Editing a minibinder against an Fe-S oxidoreductase

The target was an Fe-S oxidoreductase from Microbacteriaceae.

Target sequence: MSLGLSIGRAARDAVRVQAGAGFAVATAGAKLWGRMLGGSFRKHGELTVVSDLPKWAFGRGGTCVGGVVLSNRELNDTVLEHEDVHRKQWRRYGLLFIPMYFAAGIDPLQNRFEIEADLVKGGYVKAR

Starting binder: EEEEDEEDEEEMEKILEKYLEQAKNTSPEEQEEQNKQFFEFMMNIAKAFEEFGEDEDDFEELMGEIGEIFFLYFLFKFYLYLLLLLLEN

This is the structural model for those sequences.
Amino acid sequence: MSLGLSIGRAARDAVRVQAGAGFAVATAGAKLWGRMLGGSFRKHGELTVVSDLPKWAFGRGGTCVGGVVLSNRELNDTVLEHEDVHRKQWRRYGLLFIPMYFAAGIDPLQNRFEIEADLVKGGYVKAR
Amino acid sequence: EEEEDEEDEEEMEKILEKYLEQAKNTSPEEQEEQNKQFFEFMMNIAKAFEEFGEDEDDFEELMGEIGEIFFLYFLFKFYLYLLLLLLEN
Repeated sequence: MSLGLSIGRAARDAVRVQAGAGFAVATAGAKLWGRMLGGSFRKHGELTVVSDLPKWAFGRGGTCVGGVVLSNRELNDTVLEHEDVHRKQWRRYGLLFIPMYFAAGIDPLQNRFEIEADLVKGGYVKAR
Repeated sequence: EEEEDEEDEEEMEKILEKYLEQAKNTSPEEQEEQNKQFFEFMMNIAKAFEEFGEDEDDFEELMGEIGEIFFLYFLFKFYLYLLLLLLEN
């Protein structure tokens, strides 16, 4: 059996449904990791916000993984508006968002996903 | 909008195929070596910043960002493993 051909066919078939499954896995994984690290959980709209995480595990600015925002500190509403755009990107792309995000560049000023989130943060477009 | 959806779908298909093929062709021993090399690469970045950085707060932030990348790395590897299990039934 040619595994290469089988994987290619499977990838085409999976891409349409993988976003939902990937989002669920990312959300569950982030919640589990946040709980294991002793984070403080709260809800903010559609986001689950996990704060007070160790500084060796998460930075101060917040990181959105699936429907979860993780940070070593409390985040204000402006930051969470930015992160909610990332939640929508996670829903659209699933776990493939990870390689897509890094392929878009390490400079956030040139990364198309960060540019989209910054436009919403600036109030020029309504968050969807 | 519809054009973006088709391009995104093609990009996702290519990325998924690439990583699934790589994961299938990588033995457990090779996977351990990849993880070790990834860890060493990230730690070398931290060491370089410590030597050239002047602000303790910036170093702490870098360590946190490295932690985020470790979490994402292993989360993605776990996801690929689940997908390979489903393909094998």

All structures and binding effects here came from computation, not measurement.

The first mutant put glutamine in place of Glu13, which had touched target Arg12 and Val15, and tyrosine in place of Phe71, which had nestled against target Gly29, Ala30, Trp33 and Val65. Computed binding fell sharply, and no reliable complex emerged. That nonpolar patch may have had no room for a hydroxyl, though neither edit was tested alone.

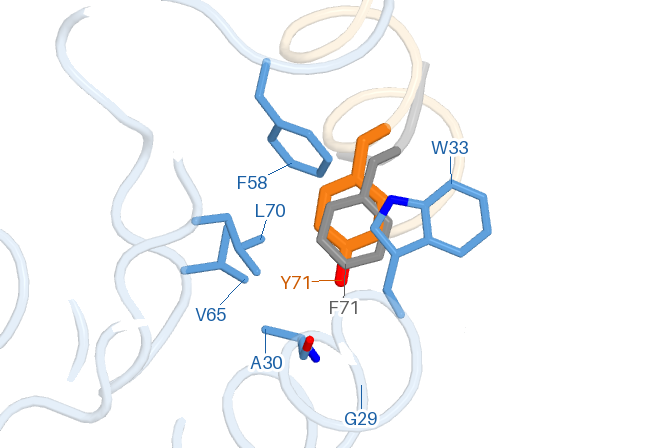
Tyrosine (orange) in place of Phe71 (gray), with target residues including Trp33 and Val65 in blue. Throughout, dashed lines are the polar contacts of just the one model drawn; only those that persist from model to model count as bonds in the text.

Next came tyrosine in place of Glu4, a loop residue without a steady partner, and leucine in place of Glu9, which had touched target Val15 and formed a salt bridge with Arg16. This mutant was superior by the score and became the parent sequence. Tyr4 lay against target Val15, Arg16 and Arg92, hydrogen bonding to the Arg92 backbone, while Leu9 met target Arg12 and Val15. The added packing plausibly outweighed the lost charge pair.

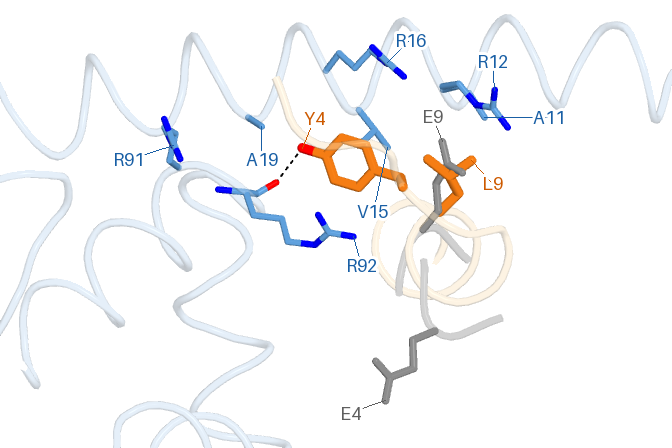
Tyrosine and leucine in place of Glu4 and Glu9 near target Val15, Arg16 and Arg92, with the old binder overlaid on the new pose.

In the binder's third helix, lysine went in place of Asp58, which had grazed target Arg60, and alanine in place of Leu72, which had sat among target Val65, Trp90, Ile98 and Phe102. The result was far inferior by the score, with no dependable pose. Alanine probably left that hydrophobic pocket underfilled, and lysine may have repelled the arginine.

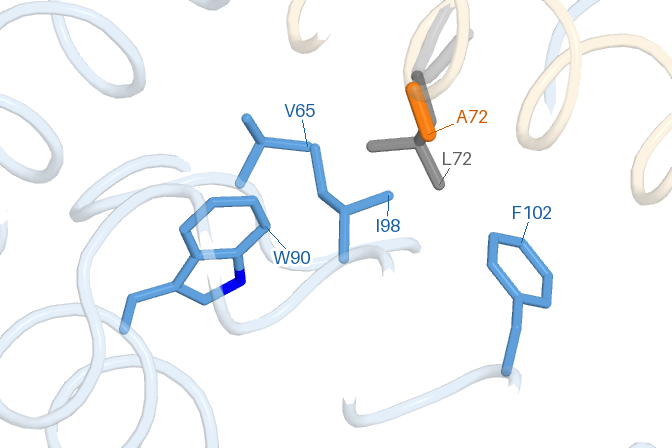
Alanine in place of Leu72, beside target Val65, Trp90, Ile98 and Phe102.

Asparagine in place of Leu72, in the same pocket, came with proline in place of Gly67, which had brushed target Trp56 and Ala57. Computed binding went down steeply. Pro67 rested on those two residues, but Asn72 kept only target Ile98, and nearby bonds to target Lys55 disappeared. A polar amide in a greasy pocket and a helix-breaking proline were both likely liabilities.

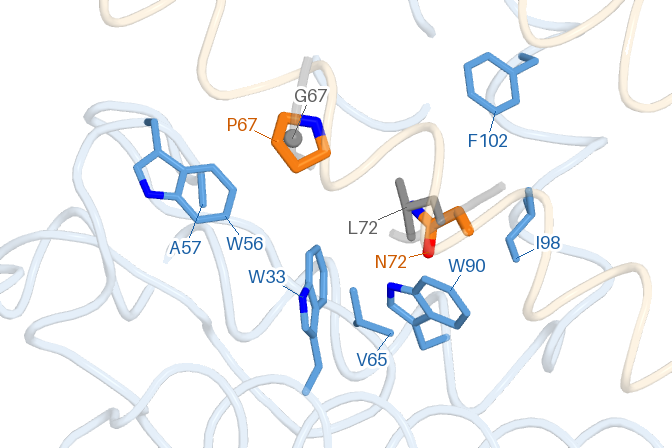
Asparagine and proline in place of Leu72 and Gly67, near target Trp56, Ala57 and Ile98.

Another mutant had serine in place of Glu65, which had skimmed target Gly59, and tryptophan in place of Glu68, which had touched target Phe58 and hydrogen bonded to Thr63 and the backbone of Ala57 and Gly59. It proved far inferior by the score and could not be placed confidently. A bulky indole presumably could not reproduce glutamate's hydrogen bonds.

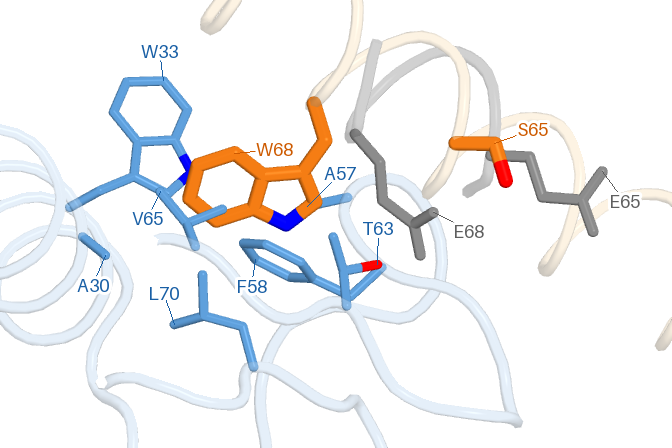
Tryptophan and serine in place of Glu68 and Glu65, near target Ala57, Phe58 and Thr63.

Glutamate in place of Tyr4, beside target Val15, Arg16 and Arg92, was paired with methionine in place of Phe76, which had covered target Leu95, Ile98 and Pro99. Computed binding dropped heavily, leaving the pose uncertain. The starting binder had docked with Glu4, so losing the ring at position 76 may have contributed.

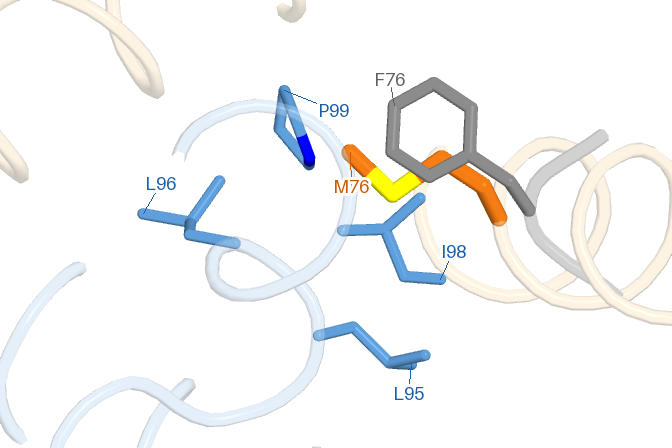
Methionine in place of Phe76, beside target Leu95, Ile98 and Pro99.

Serine then went in place of that same Tyr4, with leucine in place of Tyr79, which had hydrogen bonded to target Gln18 and touched Gly22 and Leu95. By the score this mutant was far inferior, and it yielded no trustworthy structure. Serine was perhaps too small to replace the loop's aromatic packing.

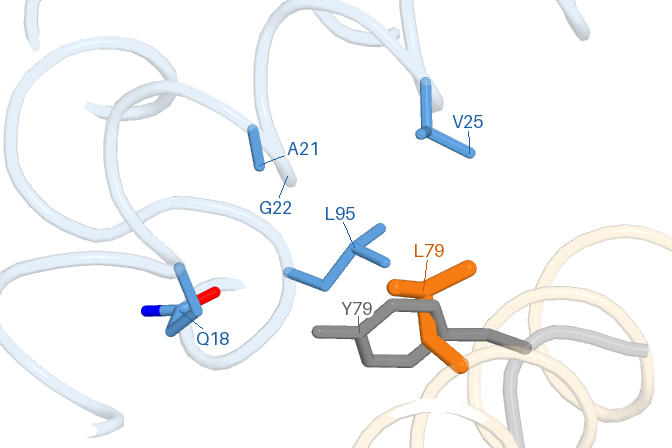
Leucine in place of Tyr79, near target Gln18, Gly22 and Leu95.

The next edits were alanine in place of Leu16, which had touched target Leu96, and tryptophan in place of Phe76, over target Leu95, Ile98 and Pro99. Computed binding held about level, and the parent sequence stayed. Ala16 still reached target Leu96, while Trp76 kept phenylalanine's partners and added that leucine. The patch apparently accepted a larger aromatic ring, at least alongside a smaller residue 16.

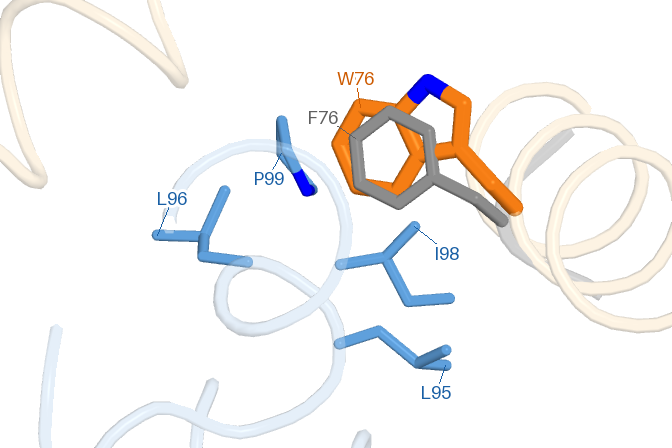
Tryptophan in place of Phe76, beside target Leu95, Leu96, Ile98 and Pro99.

Proline in place of Glu2, which had just reached target Arg92, came with glutamate in place of Asp8, a salt bridge partner of that arginine. Computed binding went up, and both edits were kept. Pro2 leaned on target Arg91 and Arg92, while Glu8 retained the bridge and added a hydrogen bond to target Tyr93. A stiffer loop or the longer acid could have helped.

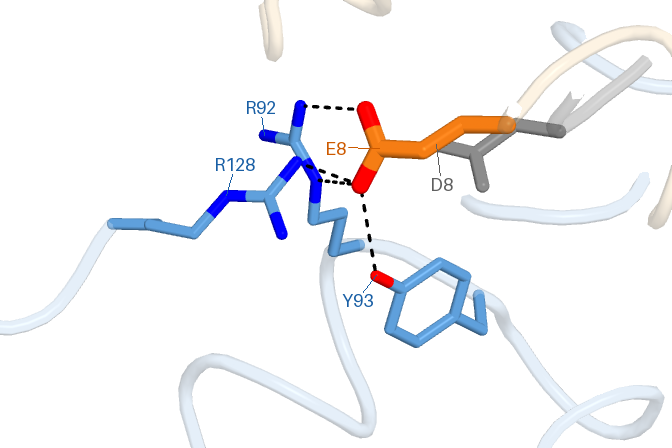
Glutamate in place of Asp8, near target Arg92, Tyr93 and Arg128.

The following mutant carried serine in place of Glu60 and arginine in place of Glu61, acids that had formed salt bridges with target Lys55 and Arg60, respectively. It was far inferior to the parent sequence by the score. Both bridges vanished, although Arg61 still touched target Gly59 and Arg60. This positively charged target loop seemed to prefer acidic partners.

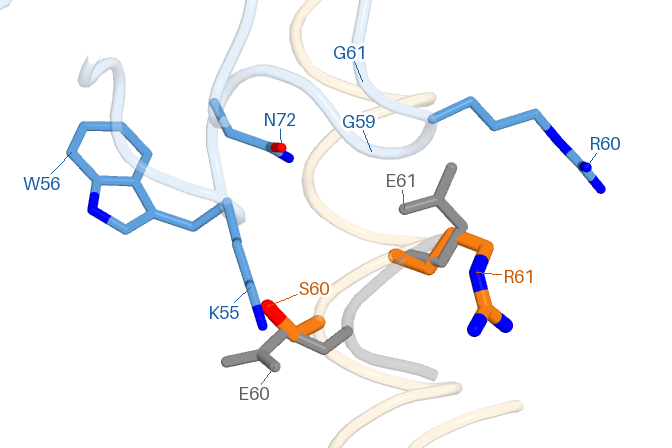
Serine and arginine in place of Glu60 and Glu61, near target Lys55 and Arg60.

Arginine was tried in place of Ile15, which had rested on target Pro99 and Met100, together with alanine in place of Gly64, whose backbone had bonded to that of target Lys55. A large fall in computed binding followed. Arg15 kept only target Met100, Ala64 traded its bond for contact with target Ala57 and Phe58, and binder Glu68 lost two hydrogen bonds to that loop. Even a methyl group may have crowded this close approach.

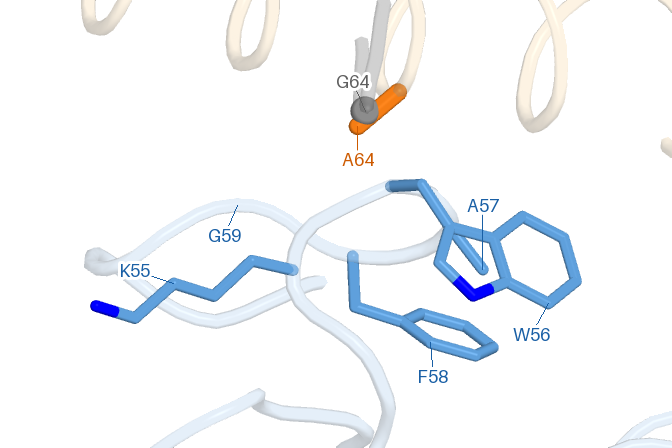
Alanine in place of Gly64, beside target Lys55, Ala57 and Phe58.

Then came serine in place of Lys14, which had no lasting target contact, and glycine in place of Tyr79, which had bonded to the target's Gln18 backbone and touched Gly22, Val25 and Leu95. Superior by the score, this mutant became the parent sequence. Ser14 found no steady partner and Gly79 made only glancing contact, but binder Leu16 and Leu83 now reached target Gln18. Removing the ring may have let the helices resettle, though other packing was lost and the contacts did not clearly explain the gain.

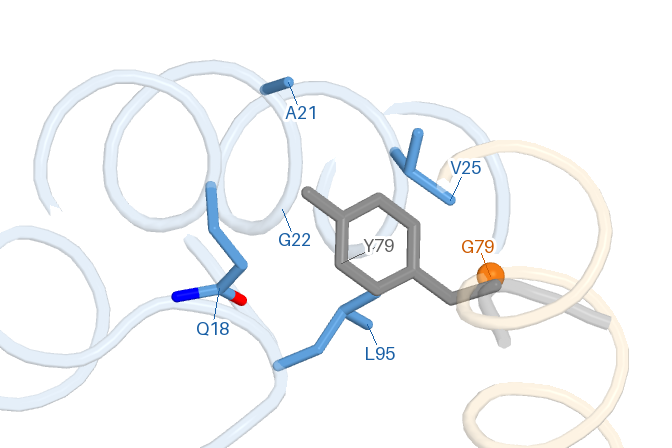
Glycine in place of Tyr79, near target Gln18, Val25 and Leu95.

In the first helix, aspartate went in place of Glu8, which had engaged target Arg92, Arg128 and Tyr93, and methionine in place of Ile15, which had touched target Met100. Computed binding hardly moved, and neither edit was kept. Asp8 lost the bridge to target Arg128, while Met15 spread onto target Leu96 and Pro99, so the effects may have cancelled.

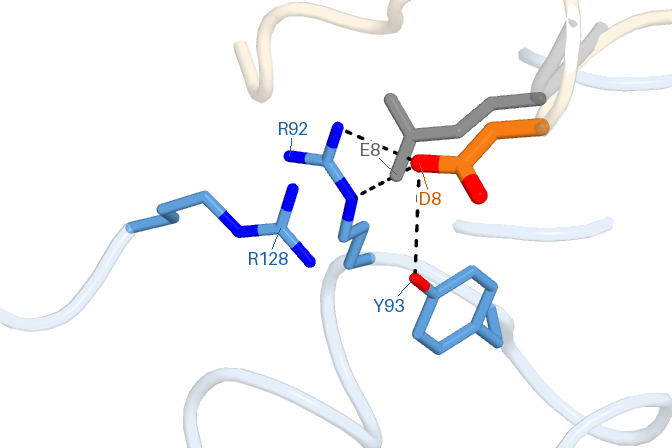
Aspartate in place of Glu8, near target Arg92, Tyr93 and Arg128.

Threonine in place of Pro2, which had contacted target Arg16, Arg91 and Arg92, accompanied tryptophan in place of Glu6, a salt bridge partner of target Arg12. The score was essentially unchanged, so the parent sequence stood. Thr2 only brushed its arginines and Trp6 had no stable contact, suggesting that these peripheral interactions mattered little.

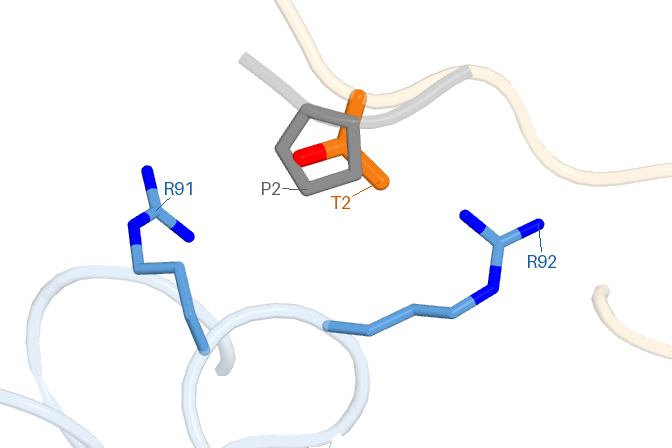
Threonine in place of Pro2, beside target Arg91 and Arg92.

Another pairing put valine in place of Phe76, on target Leu95, Ile98 and Pro99, and phenylalanine in place of Leu86, which had grazed target Val17. Computed binding went down markedly. Val76 reached only target Ile98, and Phe86 held no steady contact. Valine was probably too short to span the patch that aromatic rings had covered.

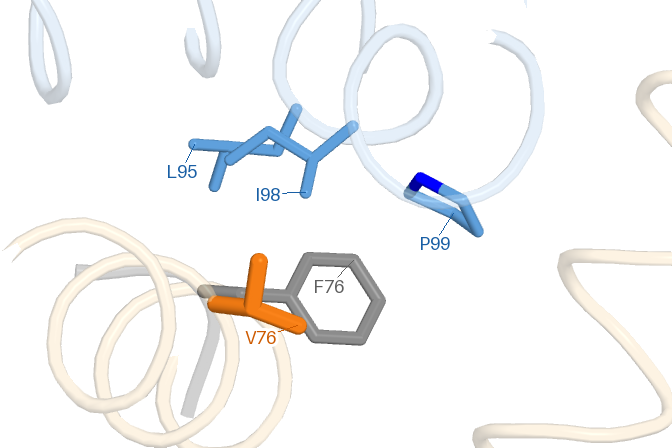
Valine in place of Phe76, beside target Leu95, Ile98 and Pro99.

Tyrosine in place of Leu16, which had touched target Ala14, Val15, Gln18 and Leu96, was combined with isoleucine in place of Glu68, the hydrogen bonding partner of target Ala57, Gly59 and Thr63. The mutant came out far inferior by the score. Tyr16 kept the same neighbors, whereas Ile68 touched target Phe58 and Thr63 without any of those bonds, the likelier cause of the decline.

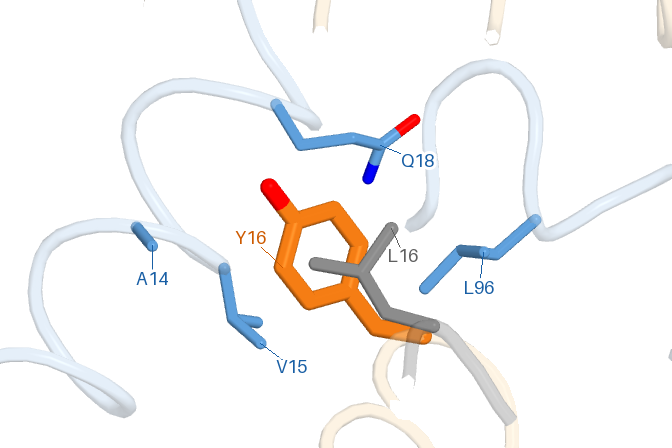
Tyrosine in place of Leu16, near target Ala14, Val15, Gln18 and Leu96.

The best design was the twelfth mutant, carrying Pro2, Tyr4, Glu8, Leu9, Ser14 and Gly79. It was far superior to the start by the score, with a confidently predicted interface.

Final binder: EPEYDEEELEEMESILEKYLEQAKNTSPEEQEEQNKQFFEFMMNIAKAFEEFGEDEDDFEELMGEIGEIFFLYFLFKFGLYLLLLLLEN

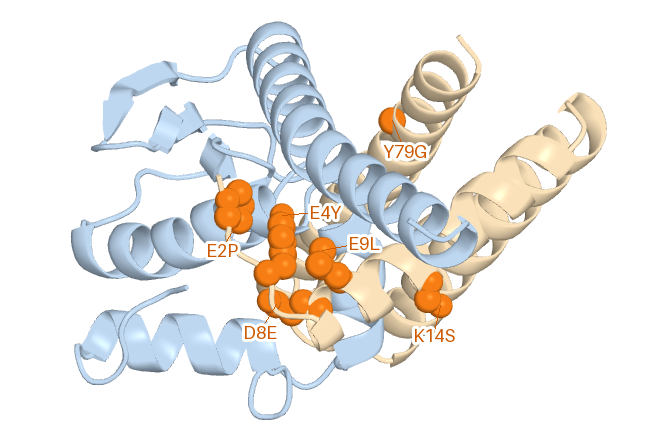
The final complex, with the target pale blue, the binder pale orange and side chains that differ from the start as orange spheres.

Because edits came in pairs, lessons about single positions remain inferences. The predictions favored a hydrophobic face on the binder's third helix: Phe71 against target Trp33, Leu72 in the pocket by target Trp90, and an aromatic residue 76 over target Leu95 and Pro99. Along the target's stretch from Lys55 to Thr63, they favored glutamates at binder positions 60, 61 and 68 and glycine at 64. Near the target's Arg12, Arg16 and Arg92, they preferred binder tyrosine at 4, an acid at 8 and leucine at 9, while position 79 needed no side chain. The changes to avoid, by these predictions, were shrinking or adding polarity to the third helix's hydrophobic anchors, replacing its loop-binding acids, and crowding position 64.